The target is an HTH_XRE domain-containing protein from unclassified Candidatus Arthromitus, or possibly one domain of it: MYDYDKLIDLVVEKRKEKGWYQYDLANAVYMNARIISRIESKRNVVKLDTFLLMLEALDCEIEIRPKKKF

The starting design is a 75-residue minibinder: DSIIITRVADGEYDLEINLDVNGRRQVFRYKATAEDGSLKFRSSDGQDASLWFDGDELVLRVNDDLFPFDIKERN

Co-folded model of the target and the binder:
């Protein structure tokens, strides 16, 4: 199970595994590299549609599950 | 229970929502559009629904009901 911070760390890990700089990911999702940097440093909370574009560019798939209560 | 999200075009997503209701698996499939950083779709009974990050939490809204979710990487 991943909380939001771990999801962002996963994006950073997958980008680095692909050999991409932040500007490479930014180009792939048609965003400014500064925005990618702020998302990865957790200064900005990413919007869901942007997050999904980043995952697709990195060939990542995720599964979403309801939170367990207790 | 899970939600699987697949992008099928710019701003268009397929949602597959799997629920375990009384020991029976029910699968609902919707087509969602991206609006203002949210995925929006219409539920089976015609109610408006949205999925988005509310702060650091993934939240599904169906009408006035909110359902928080966790995310797991698919292997």
């Amino acid at each position: 199970m991943y909380d939001y911070d771990k999801l962002i760390d996963l994006v950073v890990e997958k980008r680095k595994e692909k050999g991409w700089y932040q500007y490479d990911l930014a180009n792939a999702v048609y965003m400014n590299a500064r925005i990618i940097s702020r998302i990865e440093s957790k200064r900005n909370v990413v919007k869901l549609d942007t997050f999904l574009l980043m995952l697709e560019a990195l060939d990542c798939e995720i599964e979403i599950r309801p939170k367990k209560k207790f | 229970d899970s939600i699987i999200i697949t992008r099928v075009a710019d701003g268009e997503y397929d949602l597959e929502i799997n629920l375990d209701v009384n020991g029976r698996r029910q699968v609902f499939r919707y087509k969602a559009t991206a609006e203002d950083g949210s995925l929006k779709f219409r539920s089976s009974d015609g109610q408006d629904a949205s999925l988005w990050f509310d702060g650091d939490e993934l939240v599904l809204r169906v009408n006035d009901d909110l359902f928080p979710f966790d995310i797991k990487e698919r292997n």

The site combines helical residues of the target, including Tyr4, Asp5, Leu48 and Leu52, with a strand running from Glu61 to Pro66 and a tail ending at Phe70. All structures here are computed, and the effect of each replacement is inferred from those models, not measured. Each variant is made from, and compared with, the template, the best design so far. The first template is the starting design, which the modelling cannot place on the target with confidence.

What happens on changing the binder's phenylalanine 69 to methionine, in its seventh strand? This is predicted to strengthen binding greatly, and the variant becomes the template. The binder now takes a definite position, with Met69 against the target's Ile64, Arg65 and Pro66. A flexible hydrophobic chain may fit this stretch better than a rigid ring, though there is no reliable earlier pose to compare.

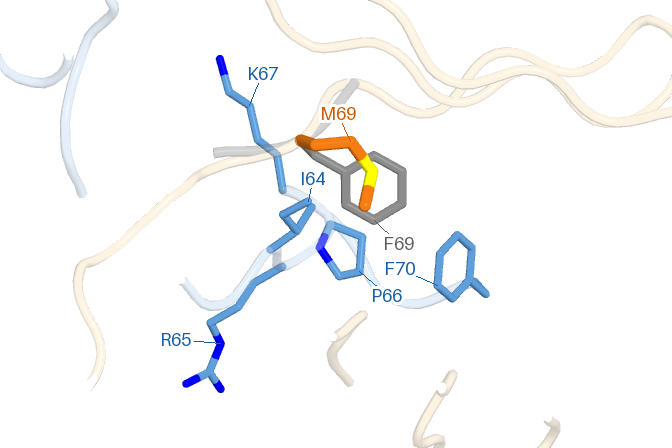
Phenylalanine 69 to methionine, with the old side chain gray, the new one orange, and target residues Ile64 to Lys67 and Phe70 blue. Throughout, dashed lines are the polar contacts of just the one model drawn; some don't hold up in repeat predictions, and the text doesn't count them.

What about its neighbor, proline 68 to isoleucine? Predicted binding is much weaker. Either residue rests against the target's Lys67 and forms a backbone hydrogen bond with it, but the binder's Glu57 loses its salt bridge to that lysine, and Asp1 and Leu19 leave the target's Phe70. Proline's constrained backbone may organize this region.

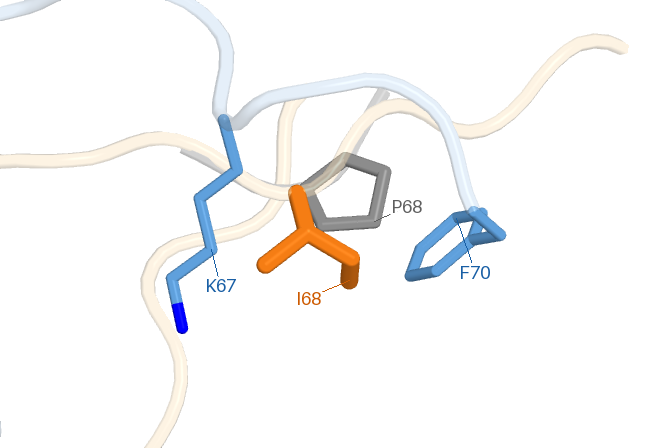
Proline 68 to isoleucine, beside the target's Lys67 and Phe70.

At the binder's amino terminus, what follows from aspartate 1 to isoleucine? The replacement is predicted to weaken binding. Asp1 touches the target's Pro66 and Phe70 and hydrogen-bonds to the Phe70 backbone, whereas isoleucine keeps only Pro66. The binder's Leu19 and Leu60 also lose Phe70, and Ile3 loses Ile64. A hydrophobic residue seems a poor partner for the lysine-rich target tail.

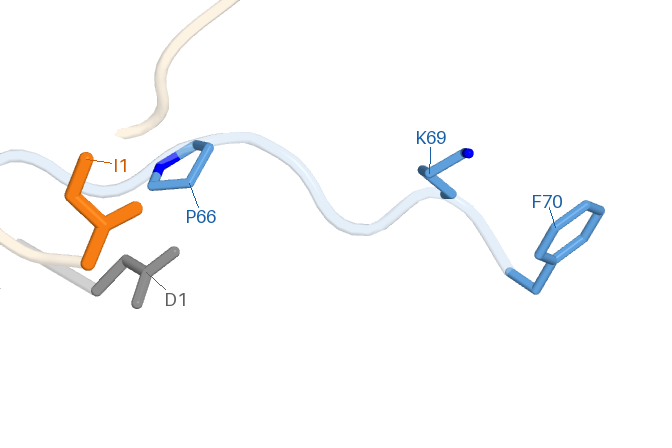
Aspartate 1 to isoleucine, with the target's Pro66, Lys69 and Phe70.

How does phenylalanine 53 to leucine fare in the fifth strand? Binding is expected to weaken. Both side chains meet the target's Tyr4, Val46, Leu48 and Phe51, so the partners alone do not explain it. The larger ring probably fills this partly aromatic patch more completely.

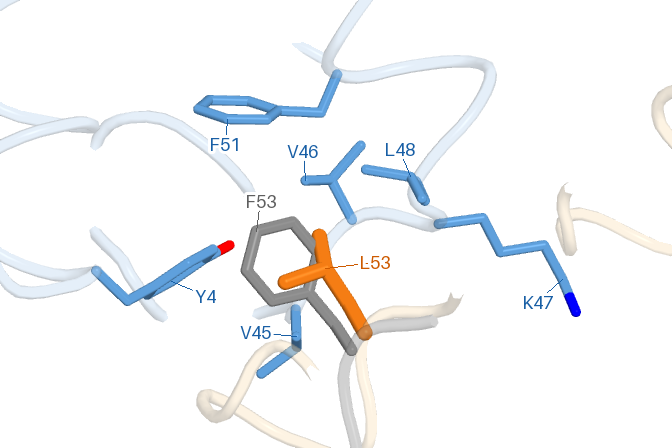
Phenylalanine 53 to leucine, among target residues including Tyr4, Val46, Leu48 and Phe51.

What does leucine 60 to glutamine do in the sixth strand? It weakens predicted binding. Leu60 lies against the target's Phe70, while glutamine finds no lasting partner, and the binder's Asp1 and Leu19 lose that ring too. The polar amide apparently disrupts a hydrophobic seat for the target's last residue.

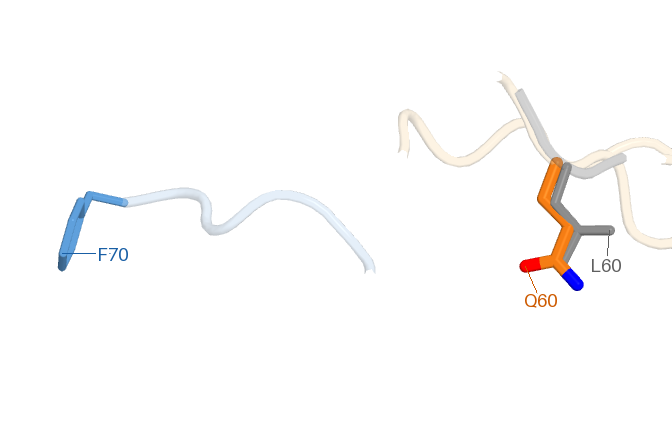
Leucine 60 to glutamine, next to the target's Phe70.

In the first strand, what comes of isoleucine 4 to tyrosine? Binding is predicted to strengthen, and this variant becomes the template, with Met69 retained. Ile4 has no consistent contact with the target, but tyrosine lies against the target's Glu63 and hydrogen-bonds to it. Its longer reach and hydroxyl group plausibly suit this acidic neighbor.

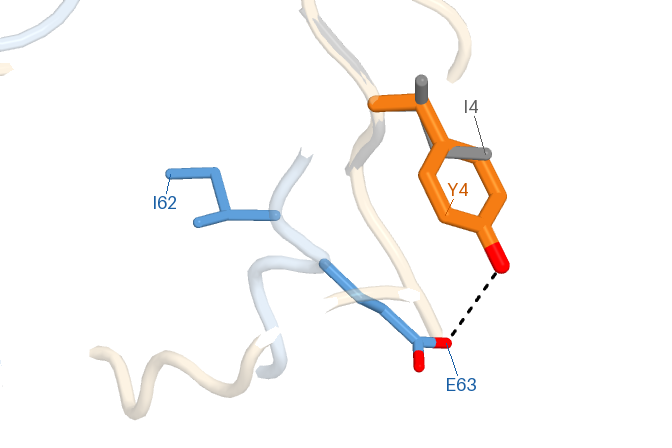
Isoleucine 4 to tyrosine, by the target's Ile62 and Glu63.

Back at the terminus, what is the effect of aspartate 1 to glutamate? Predicted binding is essentially unchanged, so the template stays. Here Asp1 touches the target's Pro66 and Phe70 and forms a salt bridge with Lys69, while glutamate keeps only Pro66. Since isoleucine also keeps only Pro66 yet fares worse, an acidic or polar character may matter more than any particular contact.

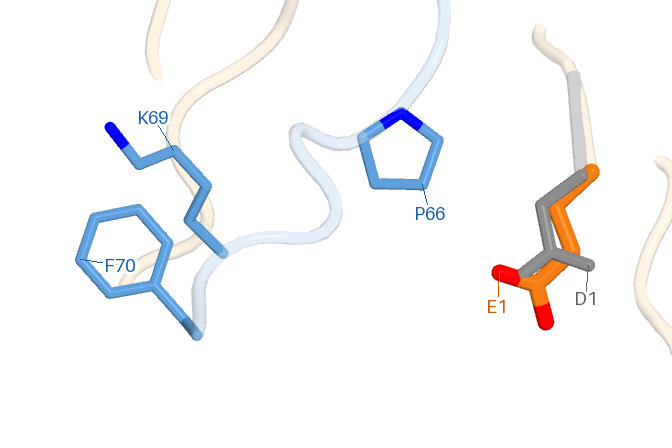
Aspartate 1 to glutamate, with the target's Pro66, Lys69 and Phe70.

What results from leucine 39 to proline in the fourth strand? Binding is predicted to weaken sharply. Leu39 nestles against the target's Leu48 and Leu52, but with proline the binder has no dependable placement. Proline shortens the hydrophobic side chain and removes a backbone hydrogen-bond donor, so it may damage both the interface and the strand.

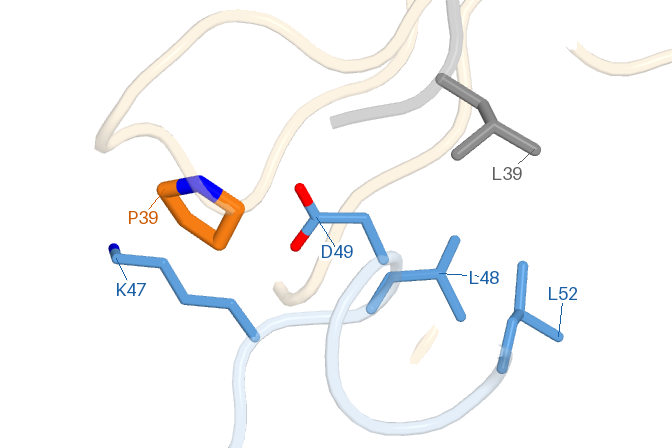
Leucine 39 to proline, with the variant laid onto the earlier design's pose near the target's Lys47, Leu48, Asp49 and Leu52.

How does the design respond to glycine 55 to valine, in a loop? The models predict weaker binding. Both residues only graze the target's Val45, and farther away the binder's Lys72 loses touch with Glu63. These contacts explain little; the loop may need a backbone shape that glycine adopts more easily.

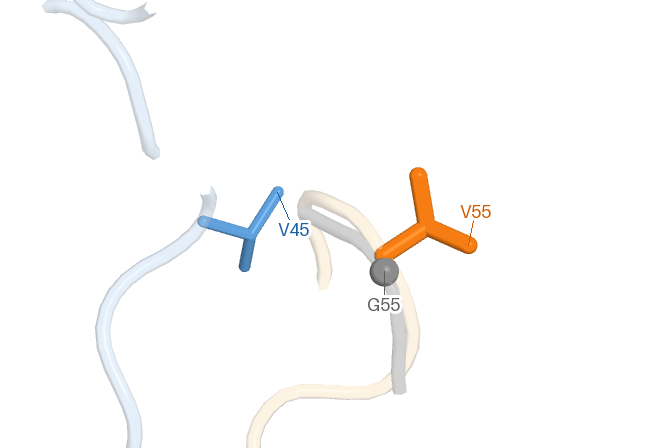
Glycine 55 to valine, near the target's Val45.

Near the carboxyl terminus, what happens with arginine 74 to glutamate? This is predicted to weaken binding. The backbone hydrogen bond with the target's Glu61 survives, as does packing against Glu61 and Ile62. However, arginine's salt bridge to Glu61 gives way to neighboring negative charges, whose repulsion is the likely cost.

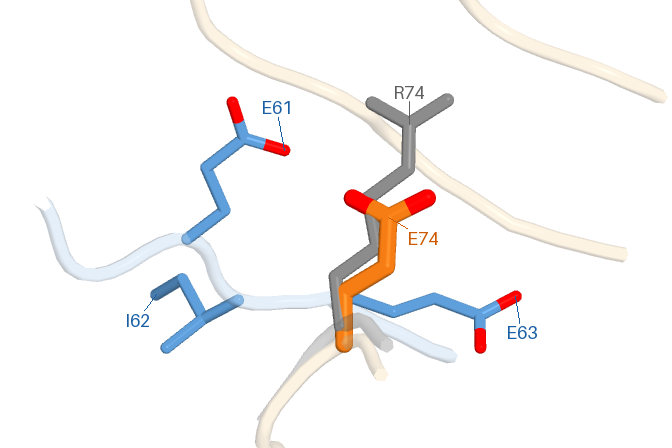
Arginine 74 to glutamate, along the target's Glu61, Ile62 and Glu63.

What about glycine 37 to valine, in the loop before the fourth strand? A large loss of binding is predicted. Gly37 makes a backbone hydrogen bond with the target's Leu48, and with valine the modelling no longer settles on a pose. So close an approach may leave no room for a branched side chain.

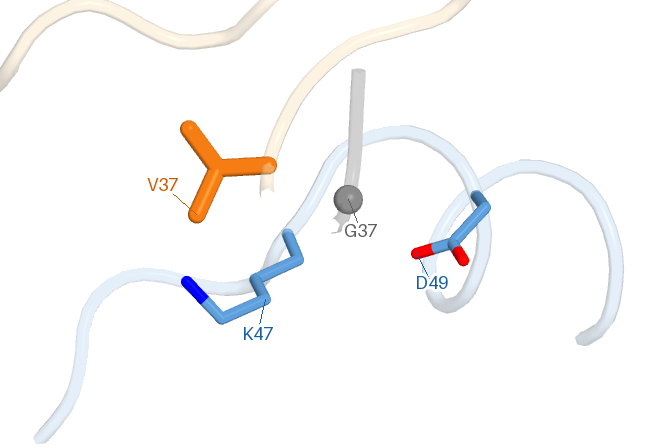
Glycine 37 to valine, with the variant laid onto the earlier design's pose beside the target's Lys47 and Asp49.

And glycine 37 to phenylalanine? Predicted binding weakens, though less than with valine. The ring finds the target's Lys47, but the backbone bond to Leu48 is gone. Size alone cannot explain both results: glycine probably permits a loop shape that either replacement disturbs, with valine's branch next to the backbone being harder to accommodate.

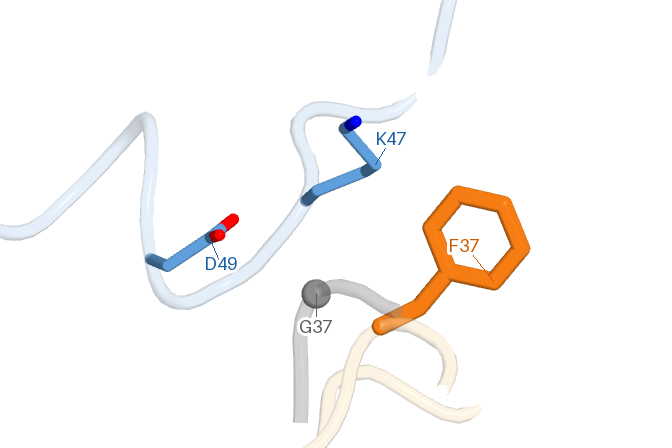
Glycine 37 to phenylalanine, beside the target's Lys47 and Asp49.

In the sixth strand, how does leucine 58 to phenylalanine perform? It is predicted to weaken binding greatly. Both residues contact the target's Leu48 and Ile64, and the binder's Phe53 even gains Leu7, so the contacts give no clear reason. The space may suit leucine but be too tight for a ring.

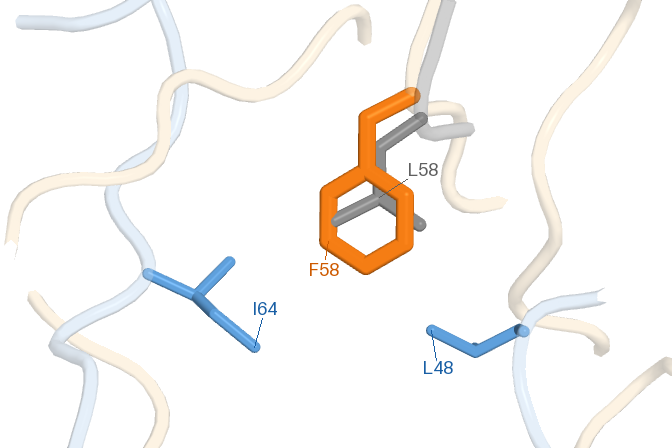
Leucine 58 to phenylalanine, with the target's Leu48 and Ile64.

What follows from phenylalanine 67 to glycine in the seventh strand? Modelled binding is weaker. Phe67 lies against the target's Phe70, which glycine cannot reach, and the binder's Leu19 and Leu60 lose that contact as well. As with position 60, removing one member seems to undo the hydrophobic cluster.

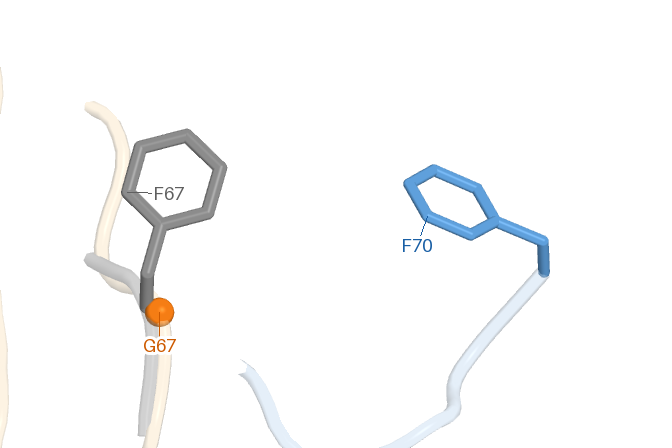
Phenylalanine 67 to glycine, next to the target's Phe70.

Farther along that strand, what does glutamate 73 to lysine do? It leaves predicted binding about the same, and the template is kept. A salt bridge with the target's Lys14 becomes a pairing of like charges, and packing against Tyr2 and Leu10 remains while Cys60 is lost. Meanwhile the binder's Asn75 gains contact with Cys60 and hydrogen bonds to the backbone of the target's Asp59 and Glu61, which may offset the loss.

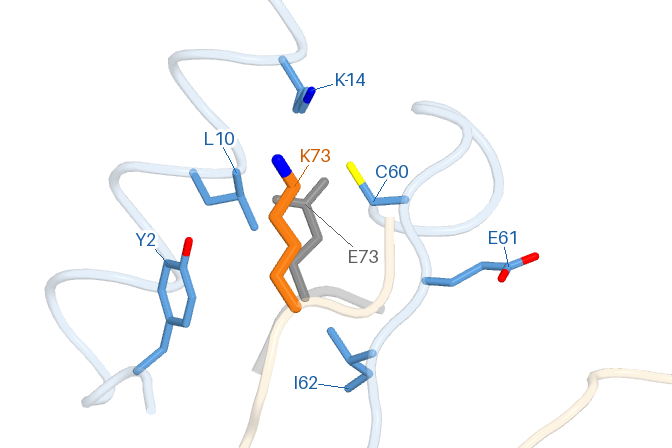
Glutamate 73 to lysine, among target residues including Tyr2, Leu10, Lys14 and Cys60.

In the second strand, what comes of tyrosine 13 to aspartate? The prediction is far weaker binding. Tyr13 covers the target's Leu52, whereas aspartate holds no stable contact. The interface rearranges: the binder's Leu15 reaches Leu52, Arg7 leaves Leu53, and Tyr4 loses its hydrogen bond to Glu63. A short, charged side chain seems ill suited to this hydrophobic helix surface.

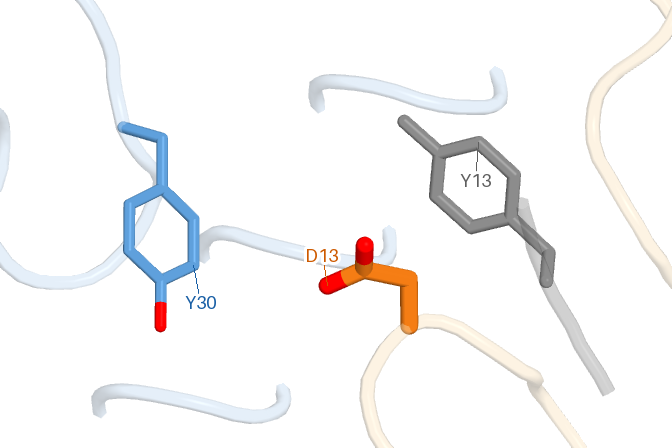
Tyrosine 13 to aspartate, with the old binder laid onto the new pose and the target's Tyr30 drawn.

What of tyrosine 13 to glutamine? This too is predicted to weaken binding severely. Glutamine still touches the target's Leu52, yet the binder's Arg7 again leaves Leu53, and Leu19 leaves Phe70. Avoiding a charge and reaching Leu52 are therefore not enough, which suggests that the broad aromatic ring matters.

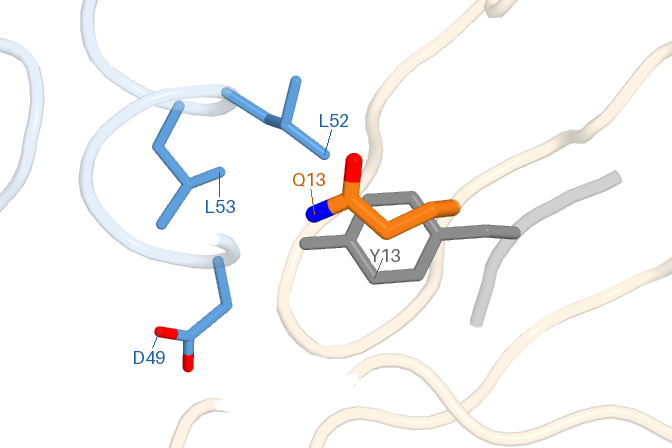
Tyrosine 13 to glutamine, near the target's Asp49, Leu52 and Leu53.

How does phenylalanine 53 to leucine fare now that the template carries Tyr4? Once more, predicted binding weakens. Leucine keeps the target's Tyr4, Val46, Leu48 and Phe51 as partners, while the salt bridge to the target's Lys67 passes from the binder's Glu57 to Asp70. The same outcome in both backgrounds supports a preference for the ring.

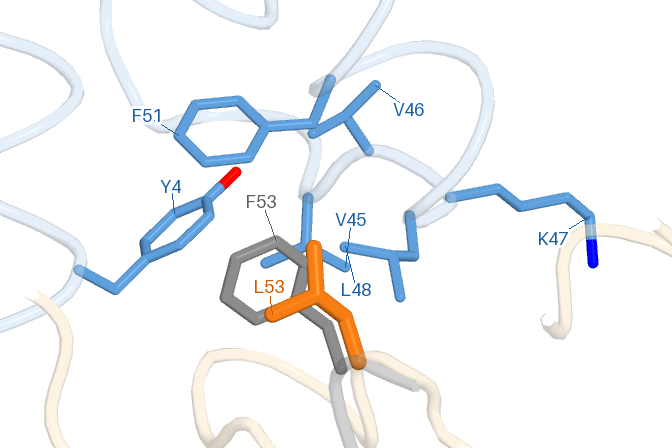
Phenylalanine 53 to leucine in the updated template, with target residues including Tyr4, Val46, Leu48 and Phe51.

What happens with aspartate 56 to lysine, in the loop after the fifth strand? The replacement is predicted to strengthen binding, and the variant becomes the template. Both residues lean on the target's Tyr4, but lysine adds a salt bridge with the target's Asp5. A long, positive side chain probably complements this acidic spot.

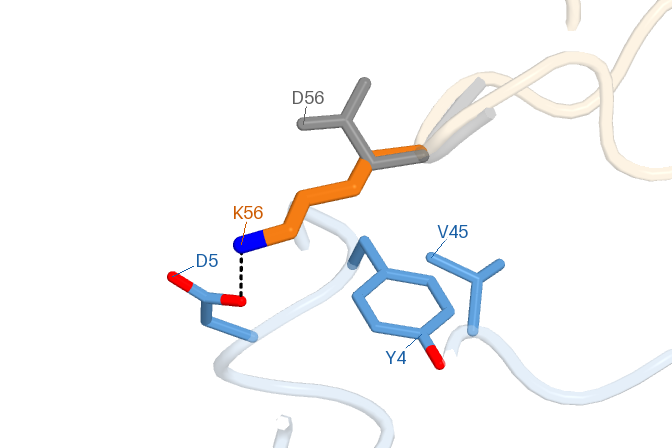
Aspartate 56 to lysine, with the target's Tyr4, Asp5 and Val45.

The best design overall carries Tyr4, Lys56 and Met69, has a confidently modelled interface, and is predicted to bind far more strongly than the start: DSIYITRVADGEYDLEINLDVNGRRQVFRYKATAEDGSLKFRSSDGQDASLWFDGKELVLRVNDDLFPMDIKERN

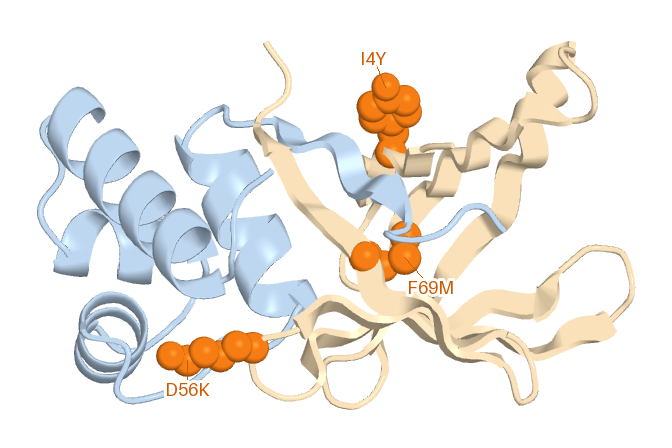
The whole final complex, with the target pale blue, the binder pale orange, and side chains that differ from the start as orange spheres.

The predictions favor a binder that pairs backbone to backbone with the target's Glu61 to Lys67 stretch and covers the neighboring hydrophobic surface with well-fitted side chains. On the binder, that means methionine at 69 against the target's Ile64 to Pro66, aromatic rings at 53 for the patch around Phe51 and at 13 for Leu52, and leucines at 39 and 58 around Leu48. Hydrophobic residues at 60 and 67 cradle the target's Phe70.

Around this core, the models favor positive side chains at binder positions 56 and 74, facing the target's Asp5 and Glu61, and tyrosine at 4 to hydrogen-bond with Glu63. Position 1 accepts either acidic residue, and 73 tolerates glutamate or lysine. The predictions argue against replacing the binder's Gly37, Gly55 or Pro68, putting proline in the strand at 39, enlarging 58 to a ring, or trading the side chains at 13, 60 and 67 for polar or tiny ones.